# Mutating a minibinder against a bacterial cyclic nucleotide-binding domain protein

Let us begin with a phenylalanine, an aromatic ring among the leucines and isoleucines of a helical surface. It belonged to our target, a bacterial cyclic nucleotide-binding domain-containing protein, and facing it was an 84-residue minibinder with three helices. Nothing here was measured; every structure and every effect on binding was predicted.

The target sequence: MLSVRKILILKKVPLFKDMTADALSILSSIAEEKVFGKSNQVFEKGDQGSSLYIIIDGSIRIHDAYDVQKASKTLAILKEGDFFGELSILGNESRSASATAVDDSVLLEIGQEPFHRMLMENFDLSKNLISTLADRIRQLTNKLQD

The starting binder: MDERSFSRIIRVLERISRAIDAVEYRLQRFPKEDGEDLAGIIQERVEELEAAVDQADDPEDFIARAQAVVDALLDDVDRHADRR

Binder helix 1 ran along target L90, I130, L133 and L140. Helix 2 followed the target from K127 to Q145, and helix 3 covered that phenylalanine, F123. Each candidate was made from the parent sequence, meaning the best design up to that point. The mutated residues were always the binder's, and the partners they touched were the target's.

(1) We start with I10S in helix 1 and G35I in helix 2. I10 had grazed target L90, H116 and L119, and G35 had grazed L144. Compared with the parent sequence, the pair was predicted to preserve affinity, and it was not kept. S10 made no steady contact, while I35 rested on L144. Perhaps a small loss offset a small gain, or neither mattered much.

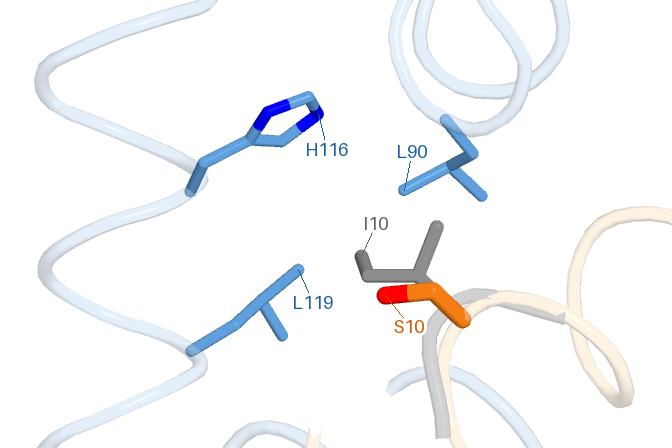
I10S near target L90, H116 and L119, with the old side chain gray, the new one orange and target residues blue. Dashes in these pictures mark polar contacts in a single prediction; the text goes by what most predictions agree on, which may be fewer bonds.

(2) Next came I42V in helix 2 and F62Y in helix 3. I42 had touched target T141, and F62 had covered F123 and I130. This binder was a comparable hit in the predictions, so the parent sequence stayed. V42 reached I137 as well as T141. Y62 kept the ring's contacts, added K127 and hydrogen-bonded to S126, without evident benefit.

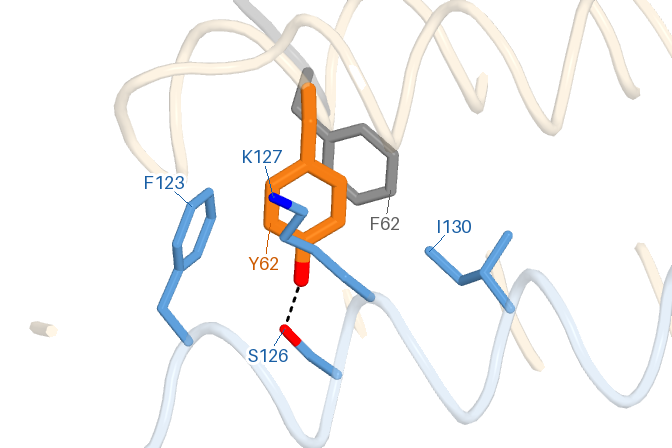
F62Y with target F123, S126, K127 and I130.

(3) This candidate paired I16L in helix 1 with I42A. I16 had lain against target I130 and L133, and I42 against T141. Against the parent sequence, it likely won on predicted binding, and both mutations were carried forward. L16 settled on L133, A42 only brushed I137 and T141, and neighbouring binder Q43 gained hydrogen bonds to T141 and N142. The smaller alanine may have let helix 2 seat differently, though either mutation could have been responsible.

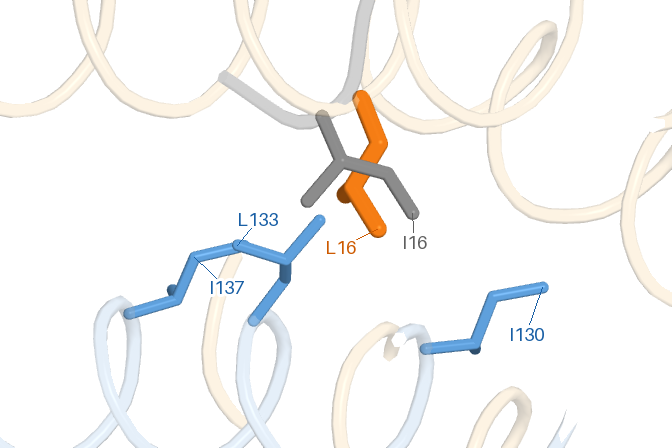
I16L beside target I130, L133 and I137.

(4) Now consider S17G in helix 1 with F62N. S17 had no steady partner in this parent, whereas F62 touched target F123, K127 and I130. Carrying both, the binder formed a modelled interaction that matched the parent's, and neither was adopted. G17 skimmed L87, and N62 retained only F123. Binder V12 and V53 picked up I130, and binder I63 met F123, possibly compensating for the missing ring.

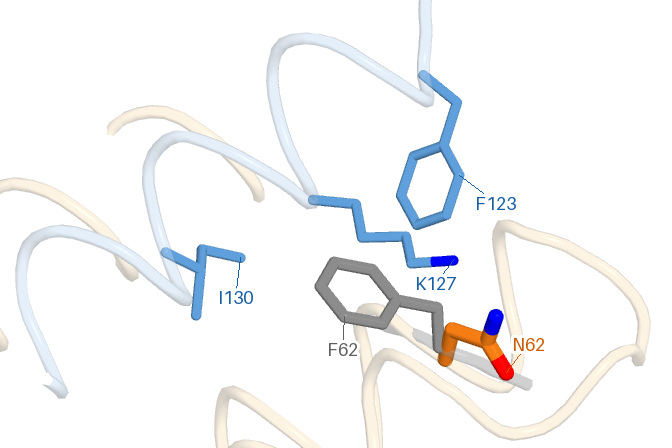
F62N facing target F123, K127 and I130.

(5) L13Q and L27F both fell in helix 1. L13 had nestled among target L90, L129 and I130, and L27 against L140, T141 and L144. The predicted change in binding was a decrease, so both were dropped. The new residues kept those partners, and Q13 hydrogen-bonded to the backbone of S126, but binder Q43 and V53 each lost a hydrogen bond. An amide among greasy side chains may have been costly, although the bulkier F27 could not be excluded.

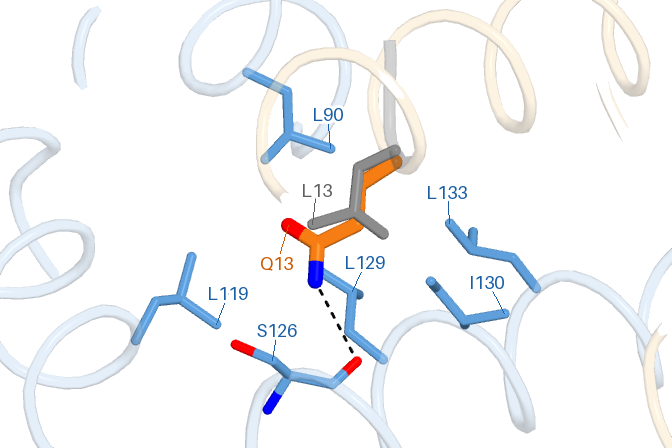
L13Q among target L90, L119, S126, L129, I130 and L133.

(6) Two arginines followed, M1R and S17R. At the binder's tip, M1 had touched target M120 and F123 and shared a backbone hydrogen bond with M120; S17 lacked a steady contact. Affinity was predicted to hold at the parent's level, and the parent sequence remained. R1 merely brushed M120, while R17 lay on L87 and formed a salt bridge with E93. One attachment may have been traded for another.

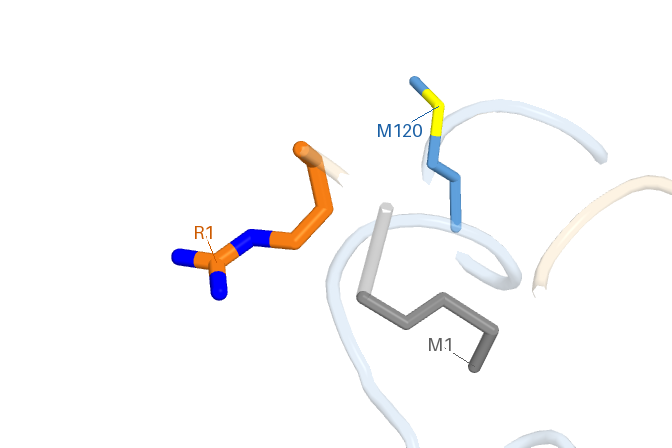
M1R near target M120, with the old binder laid onto the new pose.

(7) Here F6Y in helix 1 accompanied the reversal L16I. F6 had sat on target H116, L119 and M120, and L16 on L133. The binder came out as a weaker predicted hit and was set aside. Y6 kept its partners and added hydrogen bonding to H116, while I16 touched I130 and L133. Those contacts did not explain the loss, though a preference for leucine at position 16 would also fit candidate 3.

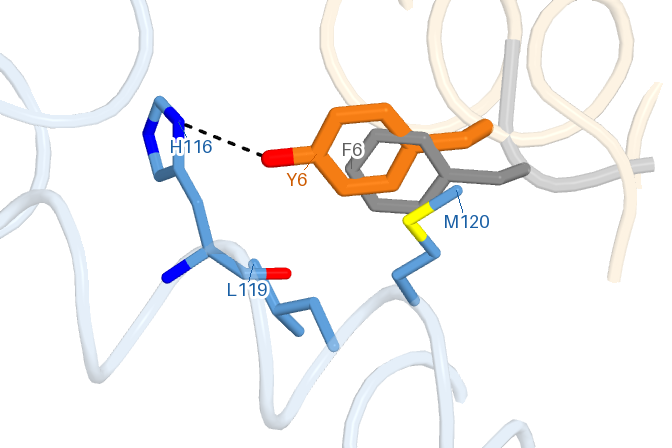
F6Y against target H116, L119 and M120.

(8) L13F and E14L changed neighbours in helix 1. L13 had contacted target L90, L129 and I130, and E14 had touched G91. The candidate likely tied with the parent sequence on computed binding and was not retained. F13 extended to L119 and S126, and L14 added L90, while binder M1 lost F123 and binder I9 lost S126. The pocket apparently had room for a ring.

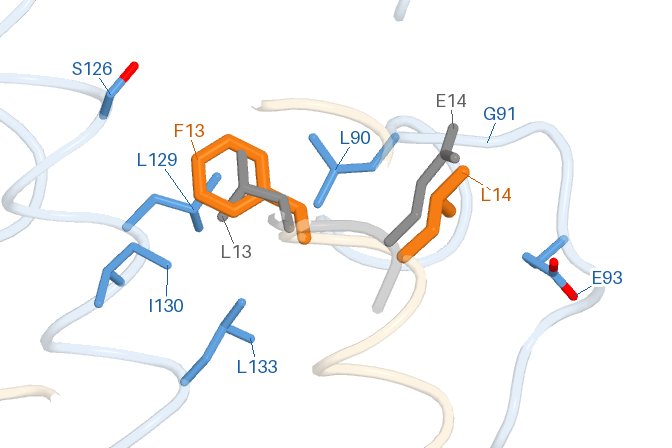
L13F and E14L with target L90, G91, E93, S126, L129, I130 and L133.

(9) Helix 2 then received A39L, Q43T, L49W and E50W. A39 had touched target T141, Q43 had hydrogen-bonded to T141 and N142, L49 had met A134, and E50 had paired with R138. With these mutations, the modelled interaction was far weaker than the parent's, and all were discarded. L39 added Q145 and W50 lay on S131 and D135, but those hydrogen bonds and the salt bridge vanished, and W49 found no steady partner. Two tryptophans were plausibly too bulky here.

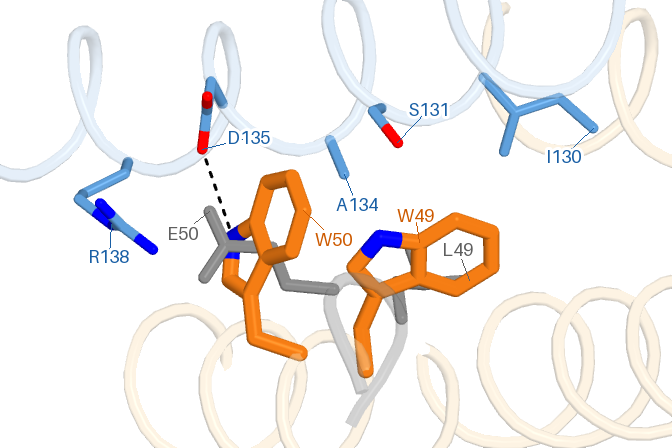
E50W and L49W opposite target I130, S131, A134, D135 and R138.

(10) Take E24M in helix 1 and V53Q in helix 2. E24 had leaned on target L140, and V53 had held K127 through packing and a backbone hydrogen bond. The computed change in binding was essentially none, leaving the parent sequence in place. M24 added L75, Q53 hydrogen-bonded to S131, and binder D21 bonded to S96. Binder Q43 lost its bonds to T141 and N142, perhaps cancelling the gains.

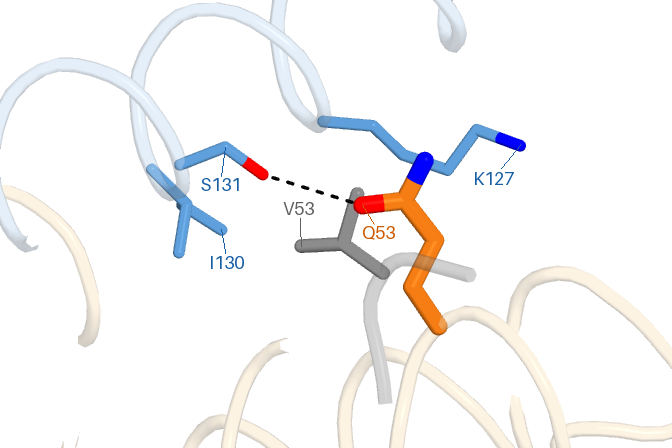
V53Q beside target K127, I130 and S131.

(11) F6Q and V53H replaced the ring on target H116, L119 and M120 and the valine on K127. Together they were expected to preserve the parent's affinity, and neither went forward. Q6 touched M120 and hydrogen-bonded to its backbone, while H53 stayed on K127. Binder M1 let go of M120, but binder I10 and L13 gained contacts on that patch, which may have covered for the ring.

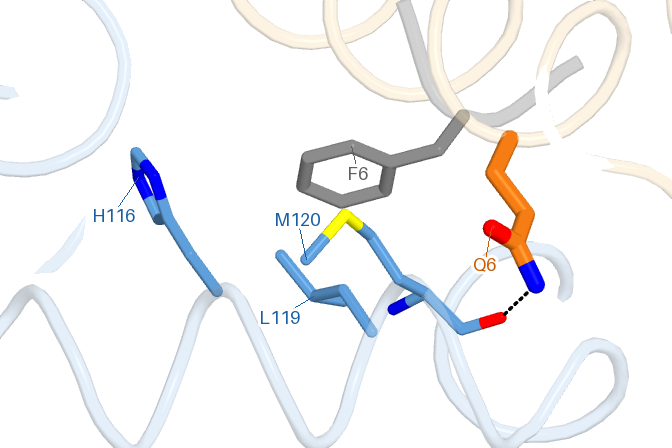
F6Q near target H116, L119 and M120.

(12) E14R and E50Q replaced two acids. E14 had touched target G91, and E50 had bridged to R138 while sitting close to the acidic D135. This binder was a stronger predicted hit and became the parent sequence. R14 lay against L90 and G91, and Q50 hydrogen-bonded to S131 and D135. Relief of repulsion from D135 was one plausible reason, and a positive charge near the loop bearing target E93 was another; the two were not separated.

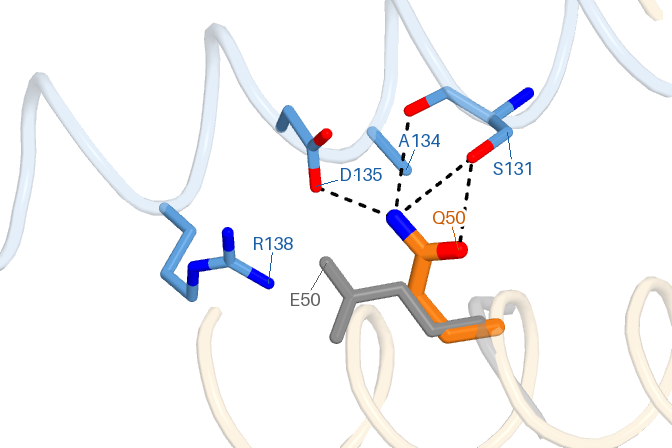
E50Q with target S131, A134, D135 and R138.

(13) We come to A19L and V23I in helix 1, with E36K and A42V in helix 2. A19 and E36 had no steady partners, V23 had grazed target L140 and T141, and A42 had grazed I137 and T141. The prediction was a likely tie on binding, so the parent sequence stood. L19 reached I137, I23 met L140 and T141, V42 met T141, and K36 stayed free. Binder Q43 lost its hydrogen bonds, possibly offsetting the extra packing.

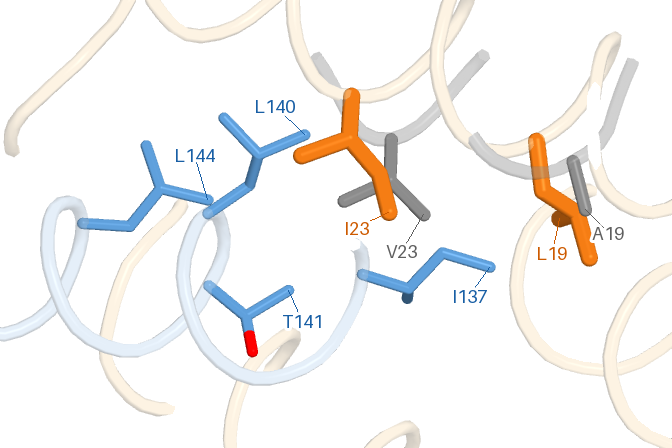
V23I and A19L along target I137, L140, T141 and L144.

(14) L16M, A19E, Q43L and P59F spanned all three helices. In this parent, L16 touched target I130 and L133, A19 had no steady partner, Q43 bonded to T141 and N142, and P59 rested on F123. Carrying them, the binder formed a far weaker predicted interaction, and the set was rejected. It could not be placed reliably on the target, so contacts offered no explanation. A charge near the hydrophobic face was one possible cause among several.

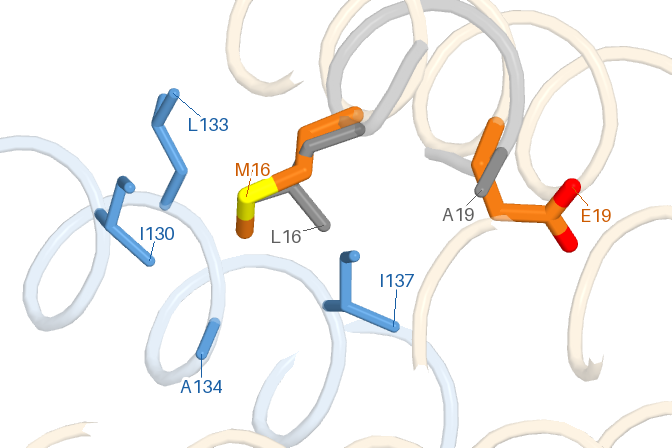
L16M and A19E with target I130, L133, A134 and I137.

(15) L13Y and I20V in helix 1 joined G35A and Q43R in helix 2. L13 had touched target L90, L129 and I130, and I20 had touched L133 and I137; G35 had grazed L144, and Q43 had bonded to T141 and N142. Predicted binding showed an increase, and all four entered the parent sequence. Y13 kept its partners, added L87 and L133, and hydrogen-bonded to E86. V20 added R136, A35 rested on L144, and R43 bonded to the backbone of T141. Binder E24 and E47 gained salt bridges to R136 and R138, respectively. Tyrosine seemed suited to a greasy pocket with an acidic edge, but its share was not isolated.

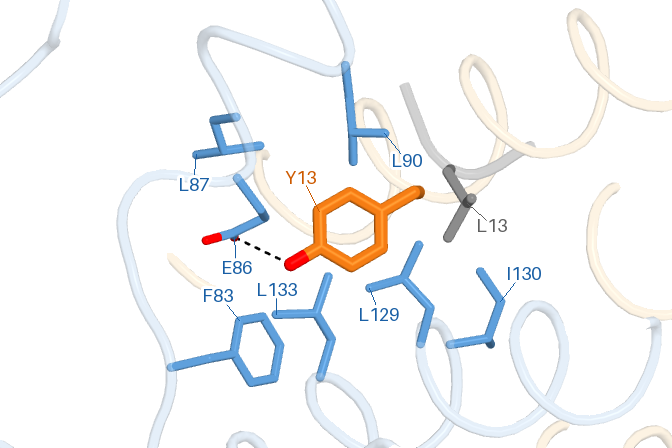
L13Y among target F83, E86, L87, L90, L129, I130 and L133.

(16) This candidate combined L16D, A35V, A56R and F62L. L16 had touched target L133, A35 had touched L144, the backbone of loop residue A56 had bonded to K127, and F62 had covered F123, K127 and I130. The set was predicted to reduce affinity sharply, and the parent sequence was kept. The first three positions retained their contacts, but L62 held only F123, and binder V12 and Y13 lost I130. Aspartate against a leucine was a likely burden, as perhaps was arginine beside a lysine; losing the ring had been tolerated in candidate 4.

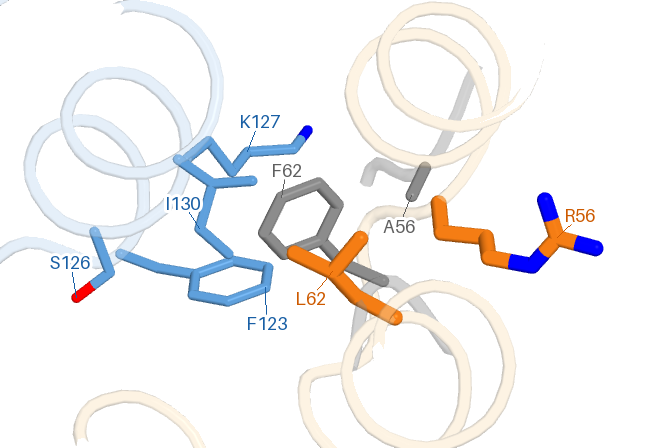
F62L and A56R near target F123, S126, K127 and I130.

The best design was therefore candidate 15, predicted to bind far better than the start. It carried L13Y, E14R, I16L, I20V, G35A, I42A, Q43R and E50Q.

Its sequence: MDERSFSRIIRVYRRLSRAVDAVEYRLQRFPKEDAEDLAGIARERVEELQAAVDQADDPEDFIARAQAVVDALLDDVDRHADRR

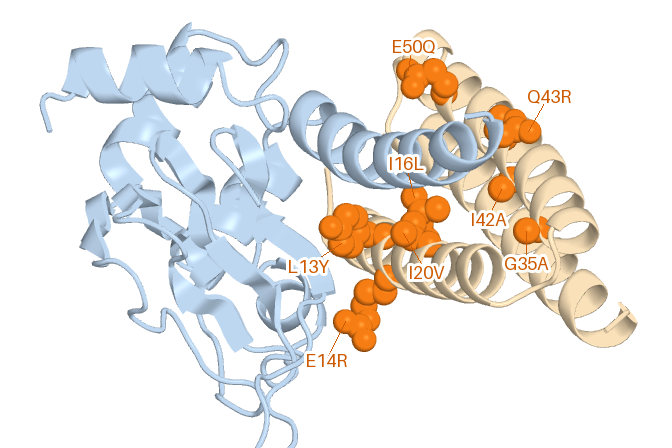
The final complex, with the target pale blue, the binder pale orange and side chains that differ from the start as orange spheres.

So what did this target want? The predictions favored a hydrophobic centre, with binder Y13, L16, V20, V46 and L49 covering target L90 and the helix from L129 to I137, and the tyrosine hydroxyl reaching E86. Binder F6, P59 and F62 covered the end around target M120 and F123, although each ring proved replaceable in one candidate. Binder L27 and the small A35 and A39 covered the other end, from L140 to L144. Around the rim, the predictions favored matched polar groups: binder R14 by target E93, E24 by R136, E47 by R138, a hydrogen-bond donor at position 43 for T141, and a neutral amide at position 50 near D135.

As for what to avoid, the weaker candidates carried glutamine at binder position 13, acids at 16 or 19, or paired tryptophans at 49 and 50, and every candidate that gave up L16 fared worse. Because mutations always came in groups, these lessons remained inferences. Added contacts often left predicted binding unchanged, so the favored pattern was a greasy centre with complementary charges at its edge.